# Designing a minibinder against a DUF3151 domain-containing protein

The target was a DUF3151 domain-containing protein.

Target sequence: MNSLTPGADLMAGPPPIHLPEDPAAAELVEGADVMEVVRRHPESPIAWATLGLLLADQTEDLDDLVTVYAYARVGYHRSLDQLRRNGWKGHGPVPWEHEPNRGFLQSLGLLALAARQIGETAEWERCAQFLRDSSRTAYDELLGDPDGDPDGDPDGDLDG

Starting binder sequence: RELTPEERREFRKQRLTLMQIEAAIRGAEASGEPAAGRTAEELREKYDEYLRAYEESYRETVSA

Predicted starting complex, target first:
């Protein structure tokens, strides 16, 4: 018999995590300036991920990609703090369908892409697998979507 | 005509807002719960209004 999930519960994984609402998300859908949203909510993973996405969409410059990496890294670490406070055990589902979880998932996806583009291959692989384990839907949306997103190419310039 | 760097940055911000609203719509529909403080119906209305404004502004800018 095979179990791909080590730990105490080999037959069922941990319950899915549903983070509380992030007030920054409401500001972002209203079109607020993203840098100002980050200043008001430096704890918000979705604010940092959105700031990183804004920069990533405008550039292929390696210096800017390092800045994107930094923004994604901050959002990622802020989200780990939130996940731990909300019952996360270091692994398990973090559903994309629950909108407040998207700060974590988007930060992790952006970090994966930025790591690949700056040549940090091991971190790319770790983050991509972590994203896939957290939400297959997020993995497909953020890393597996080939449709018409030329600046978001997961295969990036770093494959050369 | 080509966009200036400032215009390009502004339209990029607007496209990101549209992406955030669309993501919230999909999230609210999948979960059955409000997303980003709004119901799916409210988010769809906001998306339509924002998209219309974006397209009009973009068209006017490139035709200037």
């Amino acid at each position: 018999m095979n179990s791909l999930t080590p730990g105490a519960d080999l037959m069922a994984g941990p319950p899915p995590i549903h983070l509380p609402e992030d007030p920054a998300a409401a500001e972002l859908v209203e079109g607020a300036d993203v840098m100002e949203v980050v200043r008001r909510h430096p704890e918000s993973p979705i604010a940092w991920a959105t700031l990183g996405l804004l920069l990533a969409d405008q550039t292929e410059d390696l210096d800017d990609l390092v800045t994107v990496y930094a923004y994604a890294r901050v959002g990622y670490h802020r989200s780990l703090d939130q996940l731990r406070r909300n019952g996360w055990k270091g692994h398990g589902p973090v559903p994309w369908e629950h909108e407040p979880n998207r700060g974590f998932l988007q930060s992790l996806g952006l970090l994966a892409l930025a790591a690949r583009q700056i040549g940090e291959t091991a971190e790319w692989e770790r983050c991509a697998q972590f994203l896939r384990d957290s939400s297959r839907t997020a993995y497909d949306e953020l890393l597996g979507d080939p449709d018409g997103d030329p600046d978001g190419d997961p295969d990036g310039d770093l494959d050369g | 005509r080509e966009l200036t760097p400032e215009e390009r940055r502004e339209f990029r911000k607007q496209r990101l807002t549209l992406m955030q609203i669309e993501a919230a719509i999909r999230g609210a529909e999948a979960s059955g719960e409000p997303a980003a403080g709004r119901t799916a119906e409210e988010l769809r209305e906001k998306y339509d209004e924002y998209l219309r404004a974006y397209e009009e502004s973009y068209r006017e800018t490139v035709s200037a």

All structures and changes in binding described here were predicted by computation, not measured.

## The binder's helices and connecting loop

Round 1 tried T17F + A35L, in the binder's first helix and loop respectively, and the pair was predicted to impair binding. Neither this variant nor the starting design could be placed reliably on the target, so no contacts explained the result. The starting design remained the baseline.

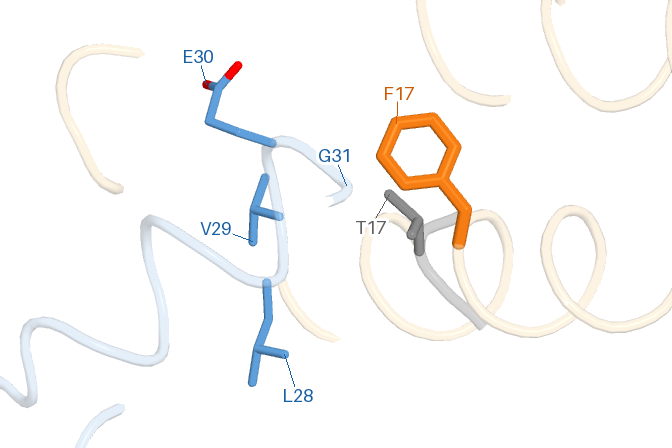
T17F is shown near target L28, V29, E30 and G31, with the old side chain gray, the new one orange and target residues blue. Throughout, dashed lines are the polar contacts of just the one model drawn; the text goes by what most predictions agree on, which may be fewer bonds.

In round 2, G27K + E33L, again in the first helix and loop, was also predicted to impair binding. The binder's placement was still uncertain, leaving the cause unknown, and the pair was dropped.

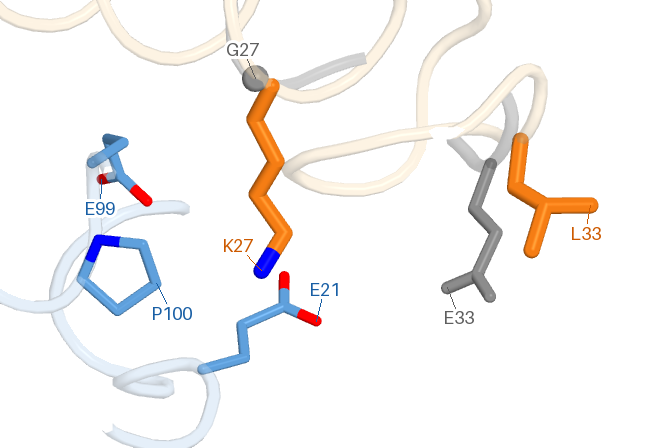
G27K + E33L is shown near target E21, E99 and P100, with the old binder laid onto the new pose.

Round 3 changed one residue in each helix, R12A + Y50L, and was predicted to improve binding greatly. The binder now had a well-defined pose, in which its A12 rested against target D57 while its L50 made no consistent contact. A smaller residue at position 12 may have allowed a closer approach, or leucine may have stabilized the binder's own fold. Their contributions could not be separated, and both entered the baseline.

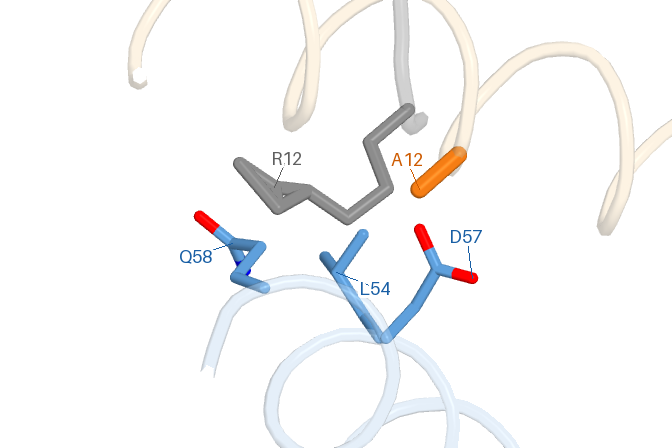
R12A is shown with target L54, D57 and Q58.

## Around target V29, E30 and R102

Round 4, R26Y + R38I, was predicted to impair binding severely. Binder R26, in the first helix, had sat near the like charge of target R102, while R38, in the binder's loop, had formed a salt bridge with target E30. The variant had no dependable pose and was discarded. Losing the bridge may have outweighed any relief from repulsion.

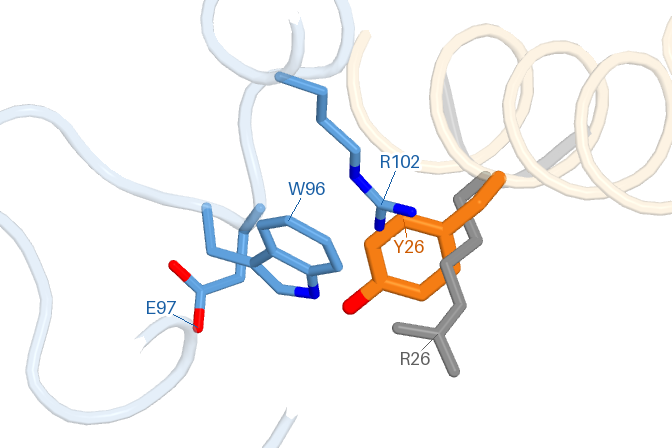
R26Y is shown near target W96, E97 and R102, with the variant laid onto the baseline pose.

For Q20K + I21L in round 5, the prediction was a large impairment. In the binder's first helix, Q20 had nestled among target L28, V29 and I46 and hydrogen-bonded to T50, while binder I21 lay against target V29. The variant's placement became uncertain, and it was set aside. A charged lysine probably suited this largely nonpolar site poorly, although leucine's different branching could also have mattered.

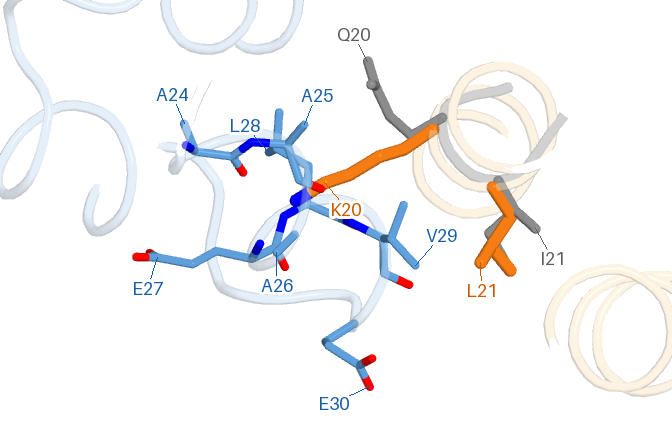
Q20K + I21L is overlaid on the baseline pose beside target residues A24 through E30.

Round 6 tested T17M alone, which was predicted to impair binding. Binder T17 had only grazed target L28, V29 and G31. Methionine made fuller contact with G31, but K46, in the binder's second helix, stopped resting against target E30. The longer side chain may have nudged the binder out of position, consistent with round 1, which also added bulk here. Threonine was retained.

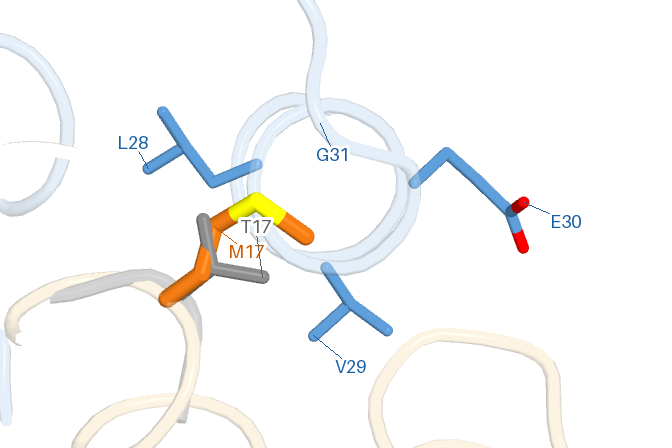
T17M is shown with target L28, V29, E30 and G31.

Round 7 introduced K13R + R26E in the first helix and was predicted to improve binding. Binder K13 had leaned on target L54, whereas arginine hydrogen-bonded to the backbone of target G31. At position 26, glutamate turned a like-charge encounter with target R102 into a salt bridge. Either gain might have offset the contacts lost between binder R8 and target Q58, and between binder A23 and target R102. Both substitutions joined the baseline.

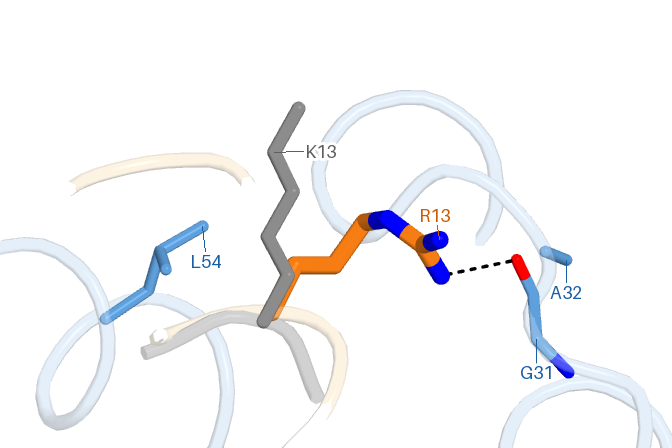
K13R is shown with target G31, A32 and L54.

## The target's acidic side chains

In round 8, the first-helix pair R15H + A30K was predicted to impair binding strongly. Binder R15 had formed a salt bridge with target D57, but histidine, shorter and mostly uncharged, found no lasting partner. Lysine at position 30 only brushed target E97, as alanine had. Although binder T17 gained contact with target V29, the missing bridge probably mattered more. Neither substitution was kept.

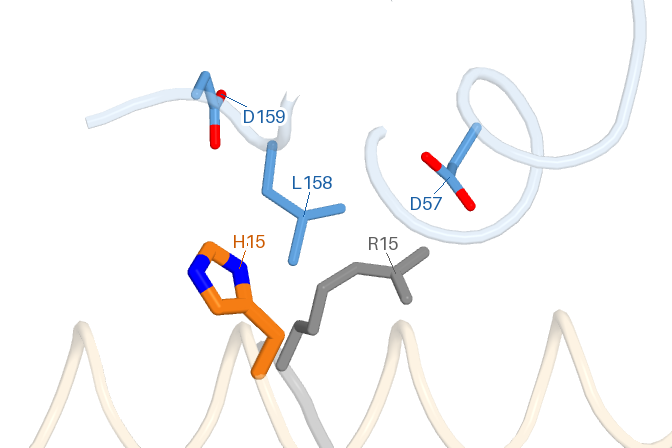
R15H is shown with target D57, L158 and D159.

Round 9 made the single first-helix substitution A24R, with a large predicted impairment of binding. Alanine had made only glancing contact with target V29 and E99. Arginine pressed against both and formed a salt bridge with E99, but A36, in the binder's loop, lost its contact with V29. The position seemed to have too little room for a long side chain, even one of complementary charge, and alanine stayed.

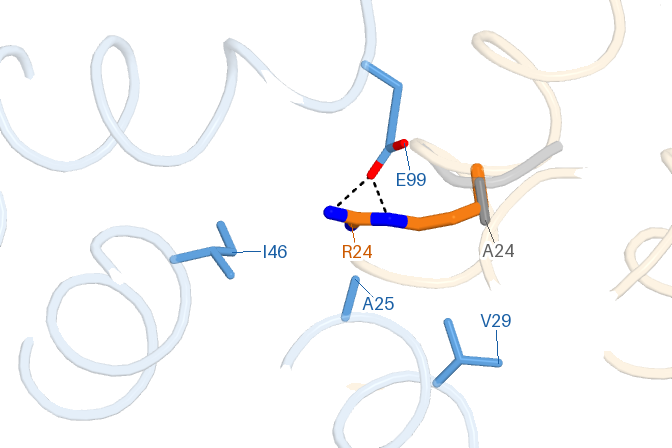
Binder A24R is shown with target A25, V29, I46 and E99.

Round 10 made the single loop substitution A35K, which was predicted to improve binding. Alanine had scarcely reached target E21, whereas lysine lay along it and formed salt bridges with target E21 and E99. Binder Q20 also gained contact with target V29, while binder A36 lost contact with target A25. The loop apparently offered a roomier approach to these acidic residues than position 24 had. A35K entered the baseline.

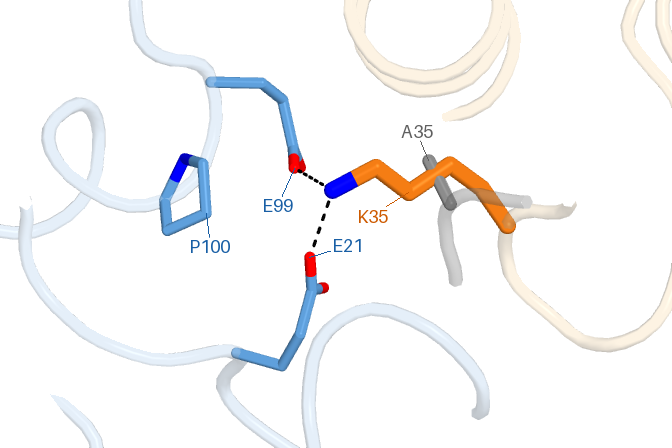
A35K is shown with target E21, E99 and P100.

With R15K in round 11, predicted binding was essentially unchanged. Lysine preserved the salt bridge to target D57. Taken with round 8, this suggested that position 15 needed a positive charge with enough reach, rather than arginine specifically. The baseline kept R15.

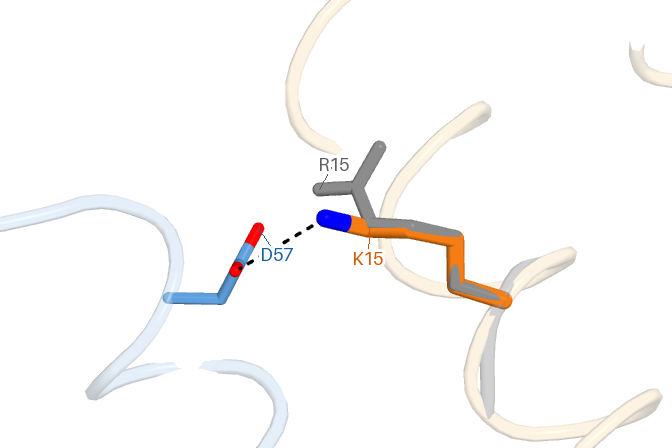
R15K is shown with target D57.

## The target's nonpolar patch and its borders

Round 12 combined L16D + K46T and was predicted to impair binding greatly. In the binder's first helix, L16 had covered T50, L53 and L54 on a target helix. Binder K46 had lain across target V29 and E30, forming a salt bridge with the latter. The variant could not be positioned reliably and was dropped. Aspartate is costly to bury against leucines, and threonine lacks lysine's reach and charge, so either could have been responsible.

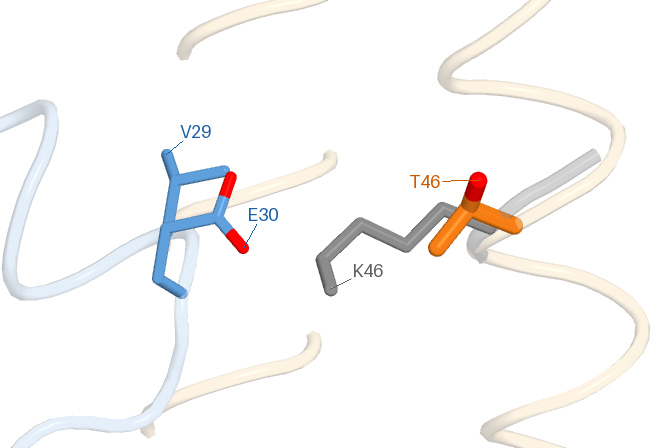
K46T is overlaid on the baseline pose beside target V29 and E30.

A large impairment was also predicted in round 13, for A23E + A24M. Binder A23 had skimmed target E99 and R102, while glutamate met R102 more fully and hydrogen-bonded to target Q106. At position 24, methionine replaced a faint touch on target V29 with closer contact to A25 and V29. Binder T17 also reached V29, but binder L16 drew away from target T50, and binder Q20 from target V29 and I46. The added bulk may have levered the first helix out of its seat, and both alanines were retained.

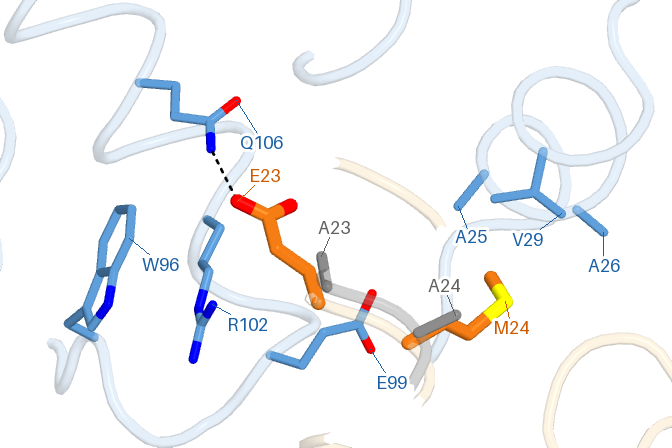
A23E + A24M is shown with target residues including A25, V29, E99, R102 and Q106.

Round 14, R9Q + A24I, was predicted to impair binding sharply. Glutamine at position 9, early in the first helix, rested on target Q58 as arginine had. Isoleucine at position 24 engaged target A25, V29 and E99, but binder Q20 lost its close fit with target L28, V29 and I46. As in rounds 9 and 13, crowding at position 24 was a likely cause, though R9Q could not be cleared. The baseline stood.

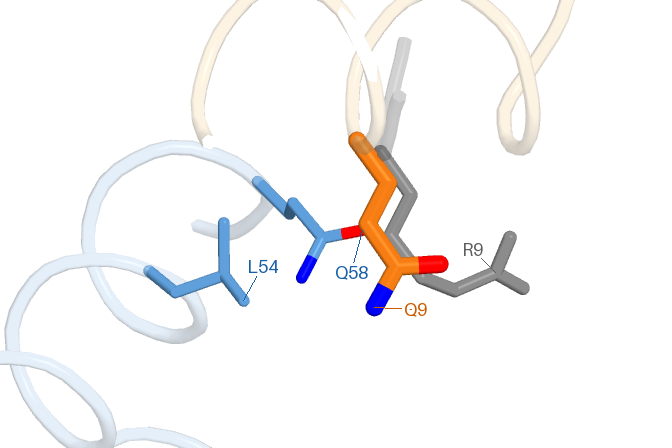
R9Q is shown with target L54 and Q58.

## The charged rim

In round 15, R38L + K46I was predicted to impair binding severely. Both original binder residues had formed salt bridges with target E30, and K46 had also contacted target V29. The variant lacked a well-defined pose and was not kept. Nonpolar replacements might have suited V29, but they presumably left E30 without a countercharge.

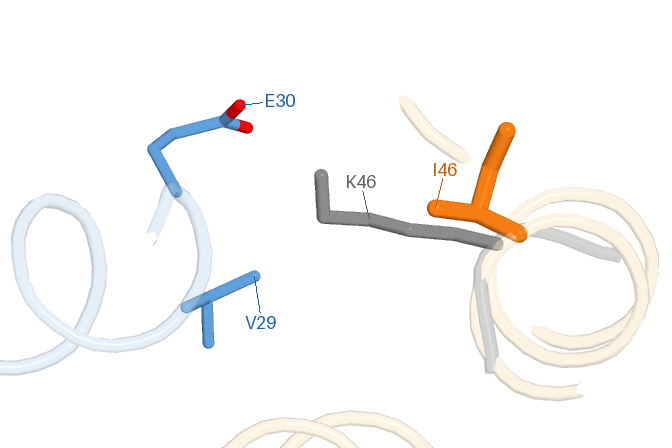
K46I is overlaid on the baseline pose beside target V29 and E30.

Round 16 tried R15F + K35L, and predicted binding was greatly impaired. Binder R15 had paired with target D57, and binder K35 with target E21 and E99. Neither replacement could form a salt bridge, which plausibly explained why no reliable pose emerged. The baseline was unchanged.

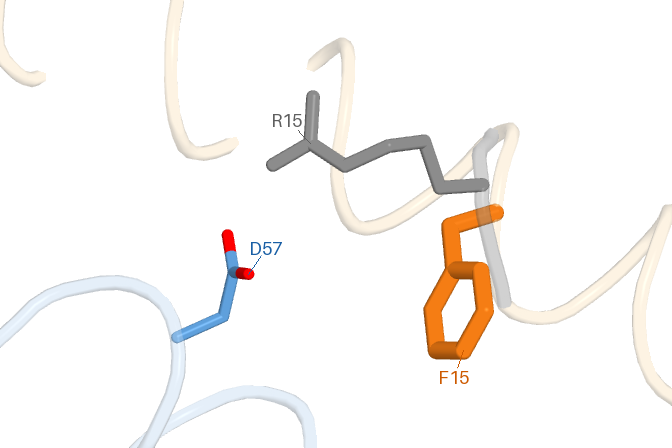
R15F is overlaid on the baseline pose beside target D57.

## The whole interface

The best design was the baseline reached in round 10, carrying R12A + K13R + R26E + A35K + Y50L. It was predicted to bind far better than the starting design, with a confidently modelled interface.

Final binder sequence: RELTPEERREFARQRLTLMQIEAAIEGAEASGEPKAGRTAEELREKYDELLRAYEESYRETVSA

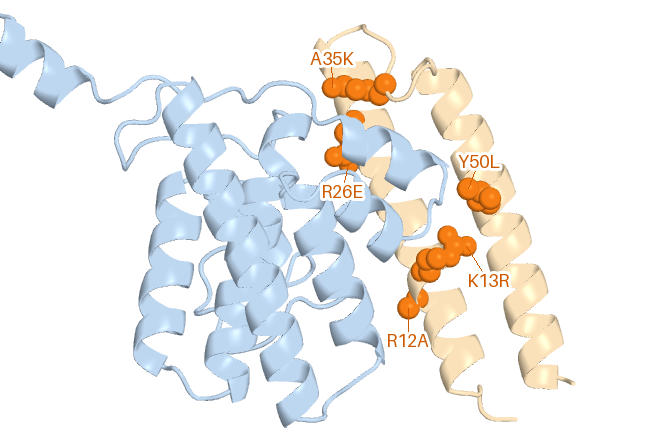
The final complex is shown with the target pale blue, the binder pale orange and the side chains that differ from the start as orange spheres.

At the center of the interface, the predictions favored uncharged, closely fitting side chains on the binder's first helix. Nonpolar L16 covered target T50, L53 and L54, and binder I21 met target V29. Binder Q20 combined a fit against target L28, V29 and I46 with a hydrogen bond to T50.

Around that center, they favored complementary charges: arginine or lysine at binder position 15 for target D57, K35 for target E21 and E99, and R38 and K46 for target E30. The favored design also placed binder E26 opposite target R102, a small A12 against target D57 and R13 at the backbone of target G31, although each of these was introduced only as part of a pair.

The predictions argued against enlarging binder T17 and especially A24, where added contacts came with losses elsewhere. On the evidence of paired substitutions, they also disfavored charge at binder positions 16 and 20, and nonpolar replacements for the basic residues facing the target's acidic rim.